# Reading an Interface: Swaps on a Minibinder for a Sulfur Carrier Protein

The target is the molybdopterin synthase sulfur carrier subunit from Bacteroidota, possibly a single domain of it.

Target sequence: MKLKILAFGITKDIFGTSQQEITIKDAITVQQLKSILEEEFPELKKLRSYFIAVNEEYAEEDRMITETDEIAIIPPVSGG

Starting minibinder, the first working design: QVISSKELQIILFAALNGPKVFKSESLYKKVLEVLIKFLEEVKKNVGEDDEDVEENIDTVLEILRWLKERVEKRMAQ

Folding the sequences together gives this model.
């Protein structure tokens, strides 16, 4: 299945695009998604406090994600 | 500083929880429009020494506009 991941702010610079795609075998958790993205895009680790939104809602680490979900990386808006 | 990072975080949390809070898509859309206009105005008052603040405002604006687009799509159905 293919997941489409929306990028905002600095995340667009890290991905090089406003929409990143990844291919996964089965449904994954938010935590697993973060691990996959950080492996492919190590600069995401610099953000550390970014959040995942699923279908326009903040998602907990154990939230399951499928190809029908709209996923967004919400970068930190803190001063550091 | 014209807006703090905490104030931006509050705006972002409110917007991302909007569908749960606002029972009316029309009201939610109006709230998003007000927030967008507010931050556009705040951005005009950001000094050149506050590039990080401007970048954070732009990021929140991108997210608000995305949310507004999604509300508009749902309302058009």
């Amino acid at each position: 299945m293919k997941l489409k991941i929306l990028a905002f702010g600095i995340t667009k610079d890290i991905f090089g695009t406003s929409q990143q795609e990844i291919t996964i075998k089965d449904a994954i958790t938010v935590q697993q998604l973060k691990s996959i993205l950080e492996e492919e895009f190590p600069e995401l680790k610099k953000l550390r406090s970014y959040f995942i939104a699923v279908n326009e809602e903040y998602a907990e680490e154990d939230r399951m994600i499928t190809e029908t979900d709209e996923i967004a990386i919400i970068p930190p808006v803190s001063g550091g | 500083q014209v807006i703090s990072s905490k104030e931006l975080q509050i705006i972002l949390f409110a917007a991302l929880n909007g569908p749960k809070v606002f029972k009316s898509e029309s009201l939610y859309k109006k709230v998003l429009e007000v927030l967008i206009k507010f931050l556009e105005e705040v951005k005009k008052n950001v000094g050149e020494d506050d590039e990080d603040v401007e970048e954070n405002i732009d990021t929140v604006l991108e997210i608000l506009r995305w949310l507004k687009e999604r509300v508009e799509k749902r309302m058009a159905q």

All structures here are computed, and each change in binding reflects how a structure prediction model rates that variant's interface, not a measurement.

## 1. E62R/L67Q

In helix 3 of the binder, E62 forms a salt bridge with the target's K12 and its side chain H-bonds to the backbone of G9. One helical turn further on, L67 packs against the target's E56. What happens if E62 becomes arginine and L67 becomes glutamine?

Predicted binding is reduced, so the working design stays as it was. R62 now rests on the target's F8 with its positive charge close to K12, while Q67 stays on E56 and adds an H-bond to its backbone. Repulsion between like charges at position 62 is a plausible cause, though the paired swaps cannot be separated.

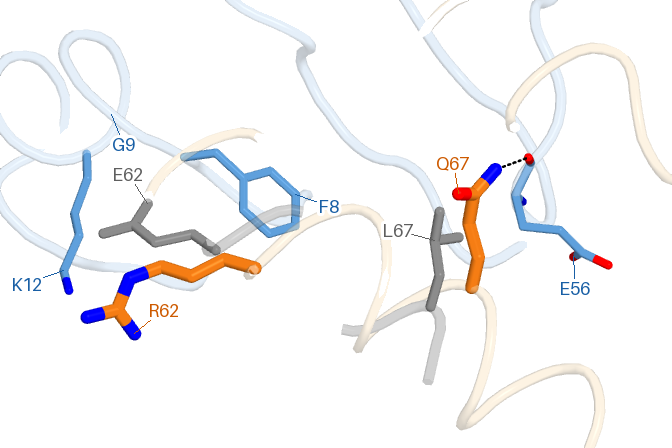
Close-up of E62R/L67Q with the old side chains in gray, the new ones in orange and the target's F8, G9, K12 and E56 in blue. These views use one predicted model apiece and draw its polar contacts as dashes; the text counts only contacts that most of the models share.

## 2. L8Y/R74Q

L8, in helix 1 of the binder, packs on the target's V77. R74, near the end of helix 3, forms a salt bridge with the target's E56. How does the working design respond to tyrosine at 8 and glutamine at 74?

This double mutant brings a large predicted loss and is not carried forward. Y8 spreads over V77, S78 and G79, but Q74 has almost no contact with E56, and binder L12 loses its packing on the target's I74. A bulkier, more polar ring at 8 and a missing charge at 74 could each contribute; this mutant cannot say which matters more.

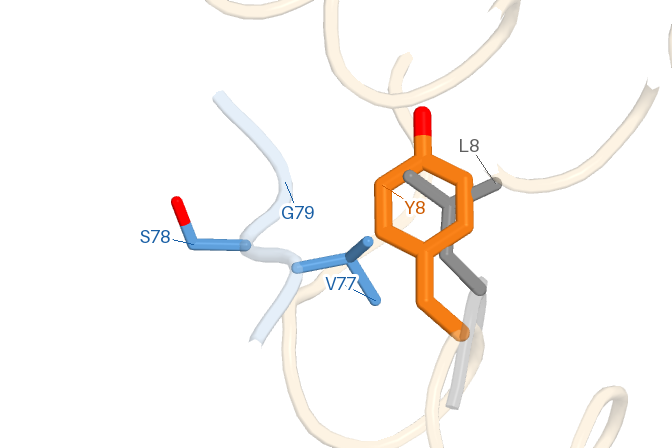
Close-up of L8Y beside the target's V77, S78 and G79.

## 3. R74K

R74 of the binder pairs its positive charge with the target's E56. Does it matter if a lysine supplies that charge instead?

Predicted binding is unchanged, and the working design keeps R74. K74 forms a salt bridge with the same glutamate, which probably explains the result: the charge is conserved even though the side chain differs.

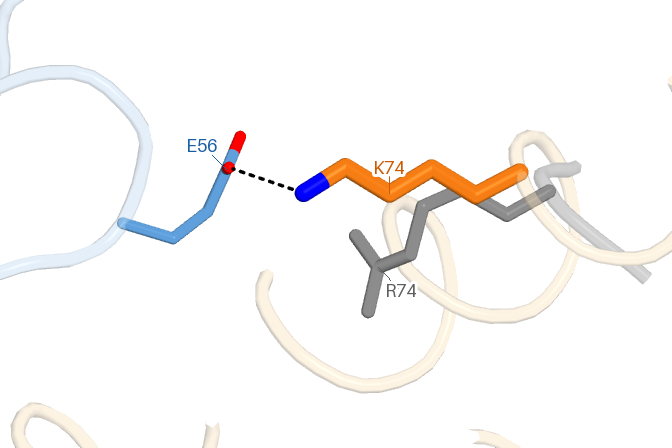
Close-up of R74K beside the target's E56.

## 4. F13K

F13 sits in helix 1 of the binder and packs on the target's Y58, one aromatic ring against another. What does a lysine do there?

The swap is predicted to be neutral, so F13 stays. K13 leaves Y58 and only grazes the target's F51. The likely inference is that the aromatic contact at this position adds little to the interface.

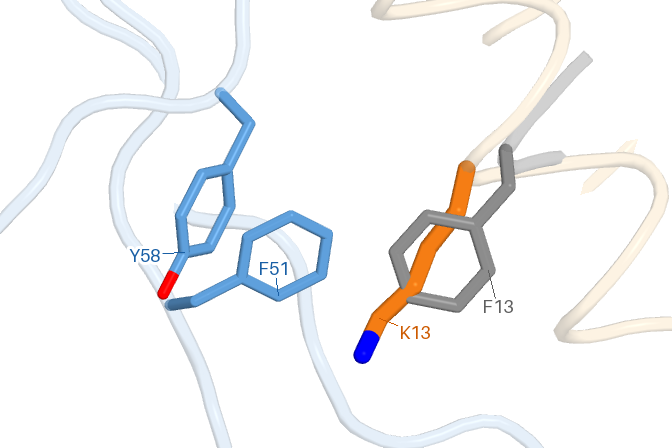
Close-up of F13K, with the target's F51 and Y58.

## 5. E62Q

Back to E62, with its salt bridge to the target's K12 and its H-bond to the backbone of G9. Glutamine is nearly the same size but carries no charge. Can it stand in?

The model sees no real difference, and the working design retains E62. Q62 gives up the salt bridge but keeps the H-bond to the G9 backbone. That retained polar contact may be enough to compensate for the lost charge.

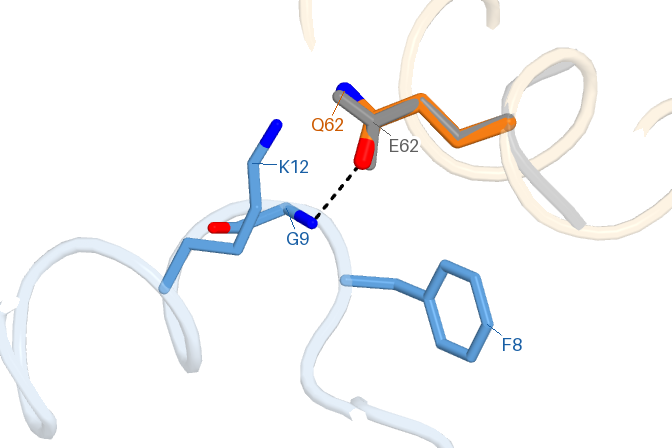
Close-up of E62Q, with the target's F8, G9 and K12.

## 6. S5Q

S5, near the start of helix 1 in the binder, packs on the target's S78. Is there anything to gain from a longer polar side chain?

Predicted binding holds steady, and S5 is kept. Q5 packs on the same serine, so the extra length appears to bring no useful new contact.

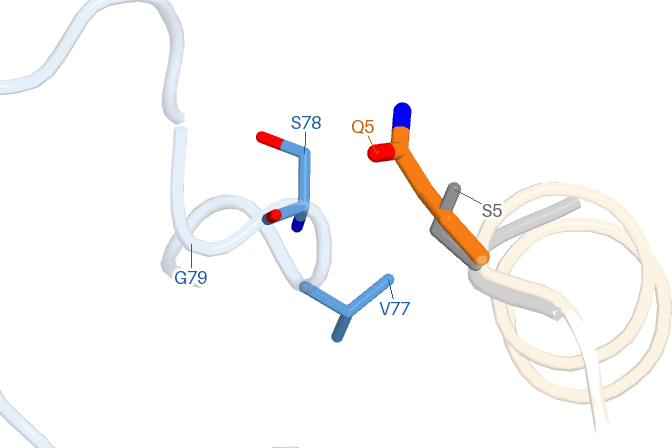
Close-up of S5Q, with the target's V77, S78 and G79.

## 7. L16Y

L16 lies in the loop after helix 1 of the binder, packed on the target's Y58 and I74. What follows from replacing it with a tyrosine?

The swap is predicted to be strongly deleterious, and L16 remains. Y16 actually reaches more of the target, touching A53 and E56 as well as Y58 and I74, but binder L12 loses its hold on I74. The added contacts do not explain the loss; the ring may simply be too large for this spot.

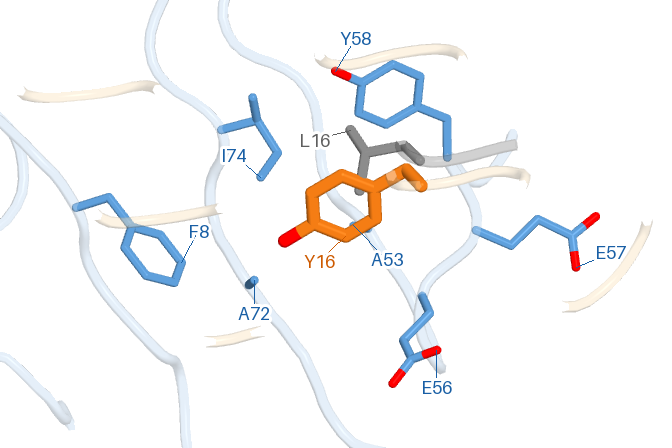
Close-up of L16Y, with the target's F8, A53, E56, E57, Y58, A72 and I74.

## 8. Q9W

Q9, in helix 1 of the binder, packs on the target's V77. Would a large aromatic side chain change the picture?

Predicted binding is essentially the same, and Q9 stays in place. W9 turns from V77 to the target's F51. One hydrophobic contact seems to replace another without net benefit.

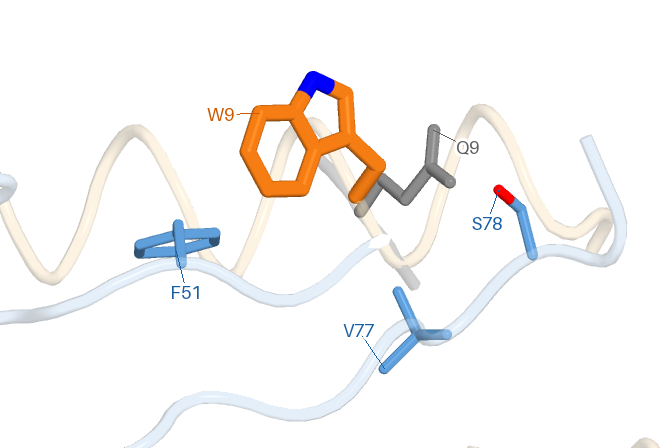
Close-up of Q9W, with the target's F51, V77 and S78.

## 9. L16N/E62L

This mutant changes two binder positions already met: L16, which packs on the target's Y58 and I74, and E62, which bonds to K12 and the G9 backbone. Asparagine goes in at 16 and leucine at 62. What becomes of the interface?

The predicted loss is large, and neither swap is kept. The model does not settle on a trustworthy placement for the mutant, so no new contacts can be read. Each swap puts a side chain of opposite polarity where the old one was, which may be the trouble, but the two effects are inseparable here.

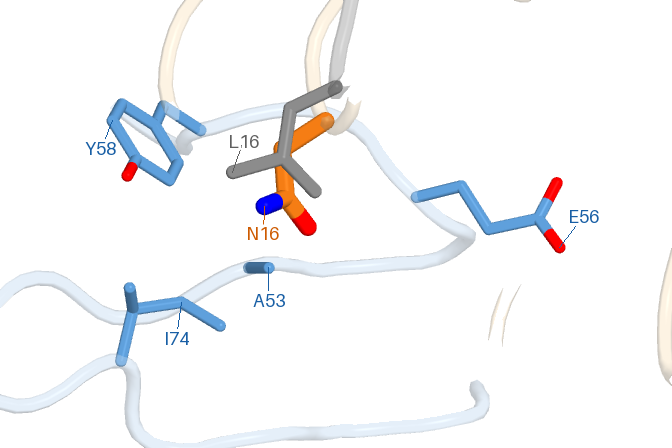
Close-up of L16N, with the target's A53, E56, Y58 and I74.

## 10. E62W/W66T

W66 of binder helix 3 lies across the target's L6, F8, E56, E70 and A72. Here it becomes threonine, while its neighbor E62, partner of K12 and G9, becomes tryptophan. Can the aromatic ring move along the helix like this?

Predicted binding is severely impaired, and the working design is untouched. Again the modelled complex is too uncertain for its contacts to be described. Threonine is far too small to cover the surface W66 covers, a likely contributor, although W62 may also do harm.

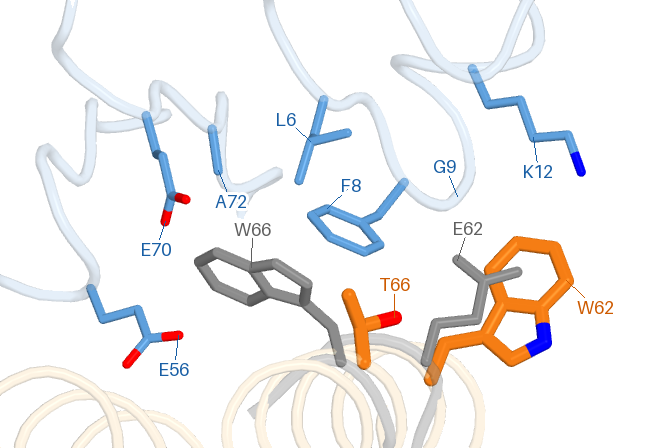
Close-up of W66T and E62W, with the target's L6, F8, G9, K12, E56, E70 and A72.

## 11. F13Y/N56R

In the binder, F13 packs on the target's Y58, and N56 of helix 3 packs on V77 while its side chain H-bonds to that residue's backbone. What do tyrosine at 13 and arginine at 56 do together?

The pair is predicted to be neutral, and the working design does not change. Y13 still packs on Y58. R56 still packs on V77 but lacks the H-bond, which suggests that this bond is not critical, unless the other swap hides a small cost.

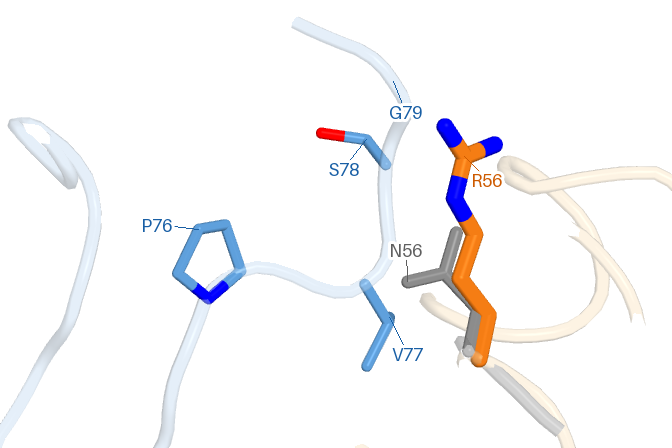
Close-up of N56R, with the target's P76, V77, S78 and G79.

## 12. E62L/R74Y

Two charged binder residues change at once: E62, bound to the target's K12 and the G9 backbone, becomes leucine, and R74, bound to E56, becomes tyrosine. Can hydrophobic and aromatic side chains do their work?

Predicted binding falls sharply, so both charged residues stay. L62 packs on the target's F8, while Y74 hardly meets E56. Nearby, binder T59 loses G9 and W66 loses E56, though W66 gains an H-bond to E70. Unlike glutamine, leucine cannot keep the polar link to G9, a plausible part of the cost; the share due to Y74 is unknown.

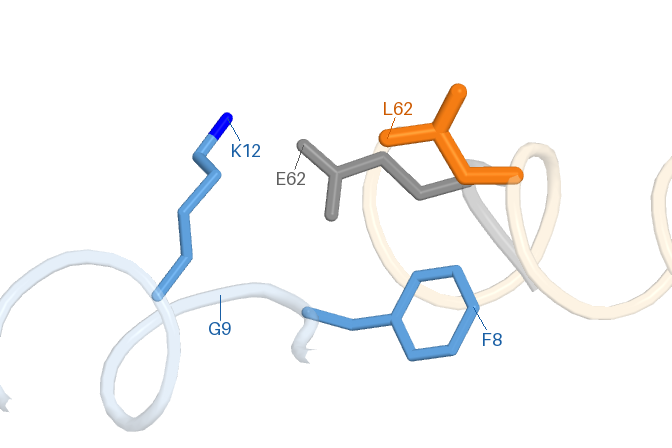
Close-up of E62L, with the target's F8, G9 and K12.

## 13. E55D/R70F

R70 of binder helix 3 packs on the target's E56 and forms a salt bridge with E70. E55, at the other end of that helix, has only a marginal contact with I10. What if R70 becomes phenylalanine and E55 becomes aspartate?

The model predicts a loss, and the mutant is set aside. F70 packs on N55, E56 and E70, but it cannot form a salt bridge; D55 has no lasting contact with the target. The missing positive charge among acidic residues is the likelier reason, though E55D is not tested alone.

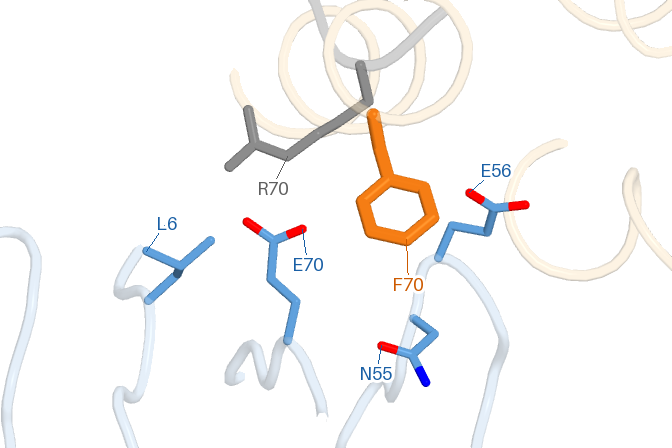
Close-up of R70F, with the target's L6, N55, E56 and E70.

## 14. L16V/P19K

In the binder's first loop, L16 packs on the target's Y58 and I74, and P19 just brushes E56. What does the model make of a smaller valine at 16 together with a lysine at 19?

Predicted binding is improved, and this mutant becomes the working design. V16 packs on the target's E57 and Y58. K19 packs on E56, and its side chain H-bonds to the backbone of N55. A positive charge beside acidic E56 may well help, but the gain belongs to the pair. Elsewhere, N56 now H-bonds to the backbone of S78, and W66 to E70.

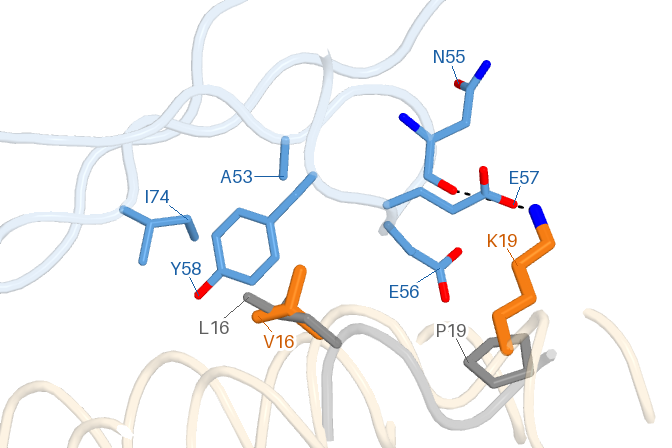
Close-up of L16V and P19K, with the target's A53, N55, E56, E57, Y58 and I74.

## 15. Q9T

With V16 and K19 in place, binder Q9 still packs on the target's V77. Does a shorter threonine serve as well?

Predicted binding is unchanged, and Q9 is retained. T9 has only a faint contact with V77, binder L8 loses its packing there too, and the N56 H-bond shifts from the backbone of S78 to that of V77. Position 9 seems to tolerate side chains of very different size.

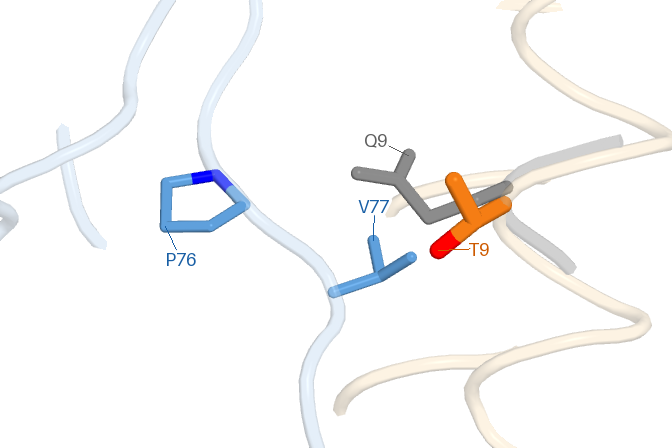
Close-up of Q9T, with the target's P76 and V77.

## 16. L8G

L8 of binder helix 1 packs on the target's V77. What is left when glycine removes the side chain altogether?

A large predicted loss follows, and L8 stays. G8 scarcely meets V77, and changes spread: V16 trades Y58 for F51 and I74, K19 leaves E56, and W66 loses its H-bond to E70. Loss of a hydrophobic side chain is the likely origin. The V77 contact cannot be the whole story, however, because the T9 mutant loses it from L8 at no predicted cost.

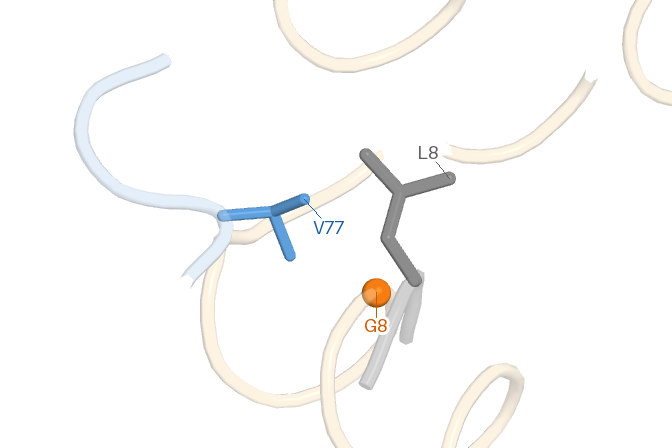
Close-up of L8G, with the target's V77.

## 17. N17G

N17, in the binder loop between V16 and K19, packs on the target's Y58, and its side chain H-bonds to the Y58 backbone. How does the interface fare with glycine, which can do neither?

The swap is predicted to be beneficial, and G17 joins V16 and K19 in the working design. A backbone-to-backbone H-bond now links G17 with the target's E56. With no side chain in the way, the loop may sit better against the target, though that is an inference.

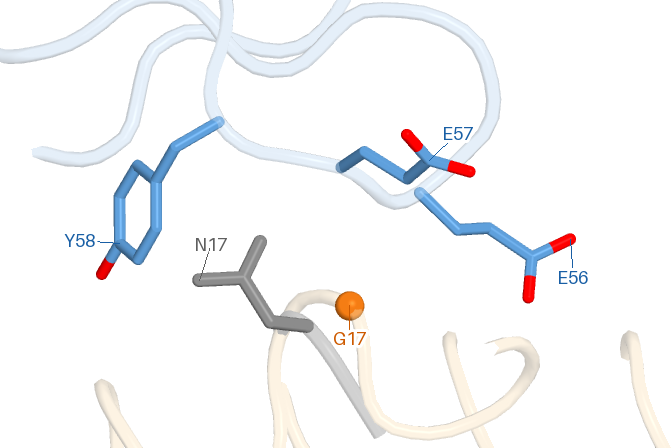
Close-up of N17G, with the target's E56, E57 and Y58.

## 18. V31A

V31 lies in helix 2 of the binder and has no steady contact with the target. Does trimming it to alanine reach the interface indirectly?

Predicted binding does not move, and V31 stays. A31 also lacks target contact, and the only change seen is F13 packing on the target's Y58. A small trim away from the interface would be expected to matter little.

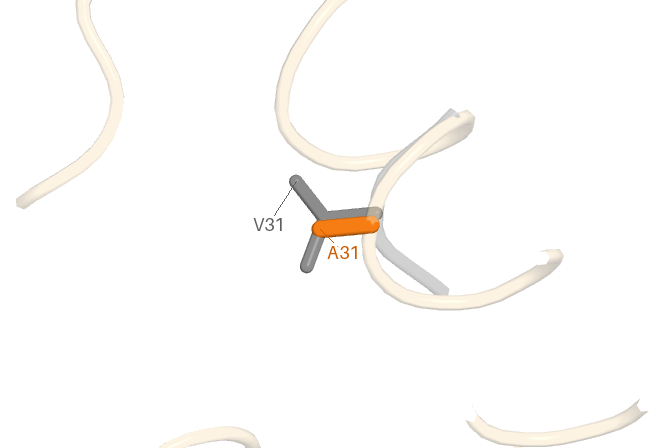
Close-up of V31A, where no target residue is close enough to be drawn.

## 19. S5T/E54V

S5 of the binder packs on the target's S78, while E54 in helix 3 has no steady contact with the target. What do threonine at 5 and valine at 54 add?

The double mutant is predicted to be neutral, and the working design stands. T5 reaches V77 and G79 as well as S78, and V54 remains clear of the target. The slightly larger side chain at 5 seems to find contacts of little value.

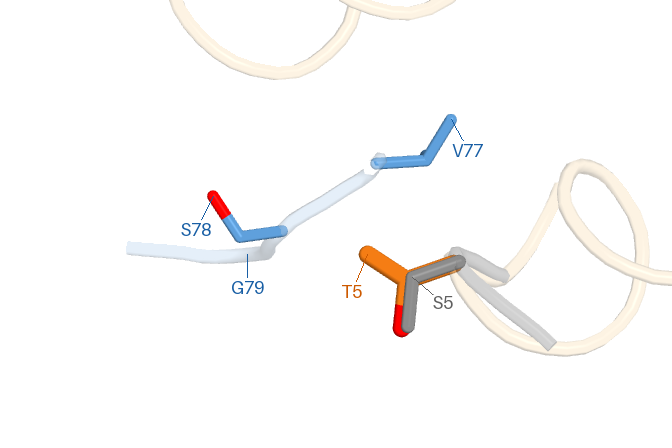
Close-up of S5T, with the target's V77, S78 and G79.

## The design that remains

The best design overall is the one carrying L16V, N17G and P19K, with a large predicted gain over the starting minibinder.

Final sequence: QVISSKELQIILFAAVGGKKVFKSESLYKKVLEVLIKFLEEVKKNVGEDDEDVEENIDTVLEILRWLKERVEKRMAQ

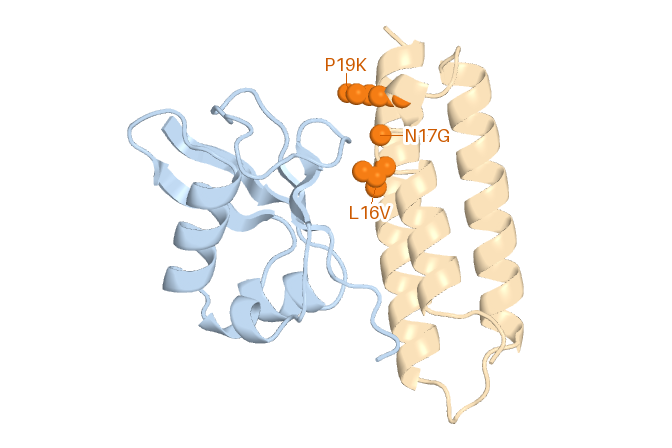
The whole final complex, with the target in pale blue, the binder in pale orange and the side chains that differ from the start as orange spheres.

## What this target wants from a binder

The predictions favor a binder loop that fits closely around the target's N55 to Y58. Valine at 16 and lysine at 19 help as a pair, and glycine at 17 helps by itself. Tyrosine at 16 is best avoided.

In helix 3, they favor keeping W66, whose broad aromatic face covers L6, F8 and A72 between the acidic E56 and E70; its only replacement fails alongside another swap. Positive charge suits the neighborhood of those acids. At 74, arginine and lysine are equivalent, while glutamine and tyrosine appear only in losing pairs. At 70, arginine looks preferable to phenylalanine, with the same caution about pairing.

Position 62 calls for a polar side chain that can bond to the G9 backbone. Glutamate and glutamine both serve, so the salt bridge to K12 seems dispensable. Arginine, leucine and tryptophan there all accompany losses, though never alone.

Near the target's V77, leucine at 8 is worth keeping: glycine is clearly unfavorable, and tyrosine fares badly in a pair. Positions 5, 9 and 13 are forgiving, so new contacts there promise little. Binder residues I63, T59 and K20 also touch the target, but no swap tests them, and their importance remains open.

The broader lesson is that more contact does not guarantee better predicted binding. Fit and matching charge appear to count for more than added bulk.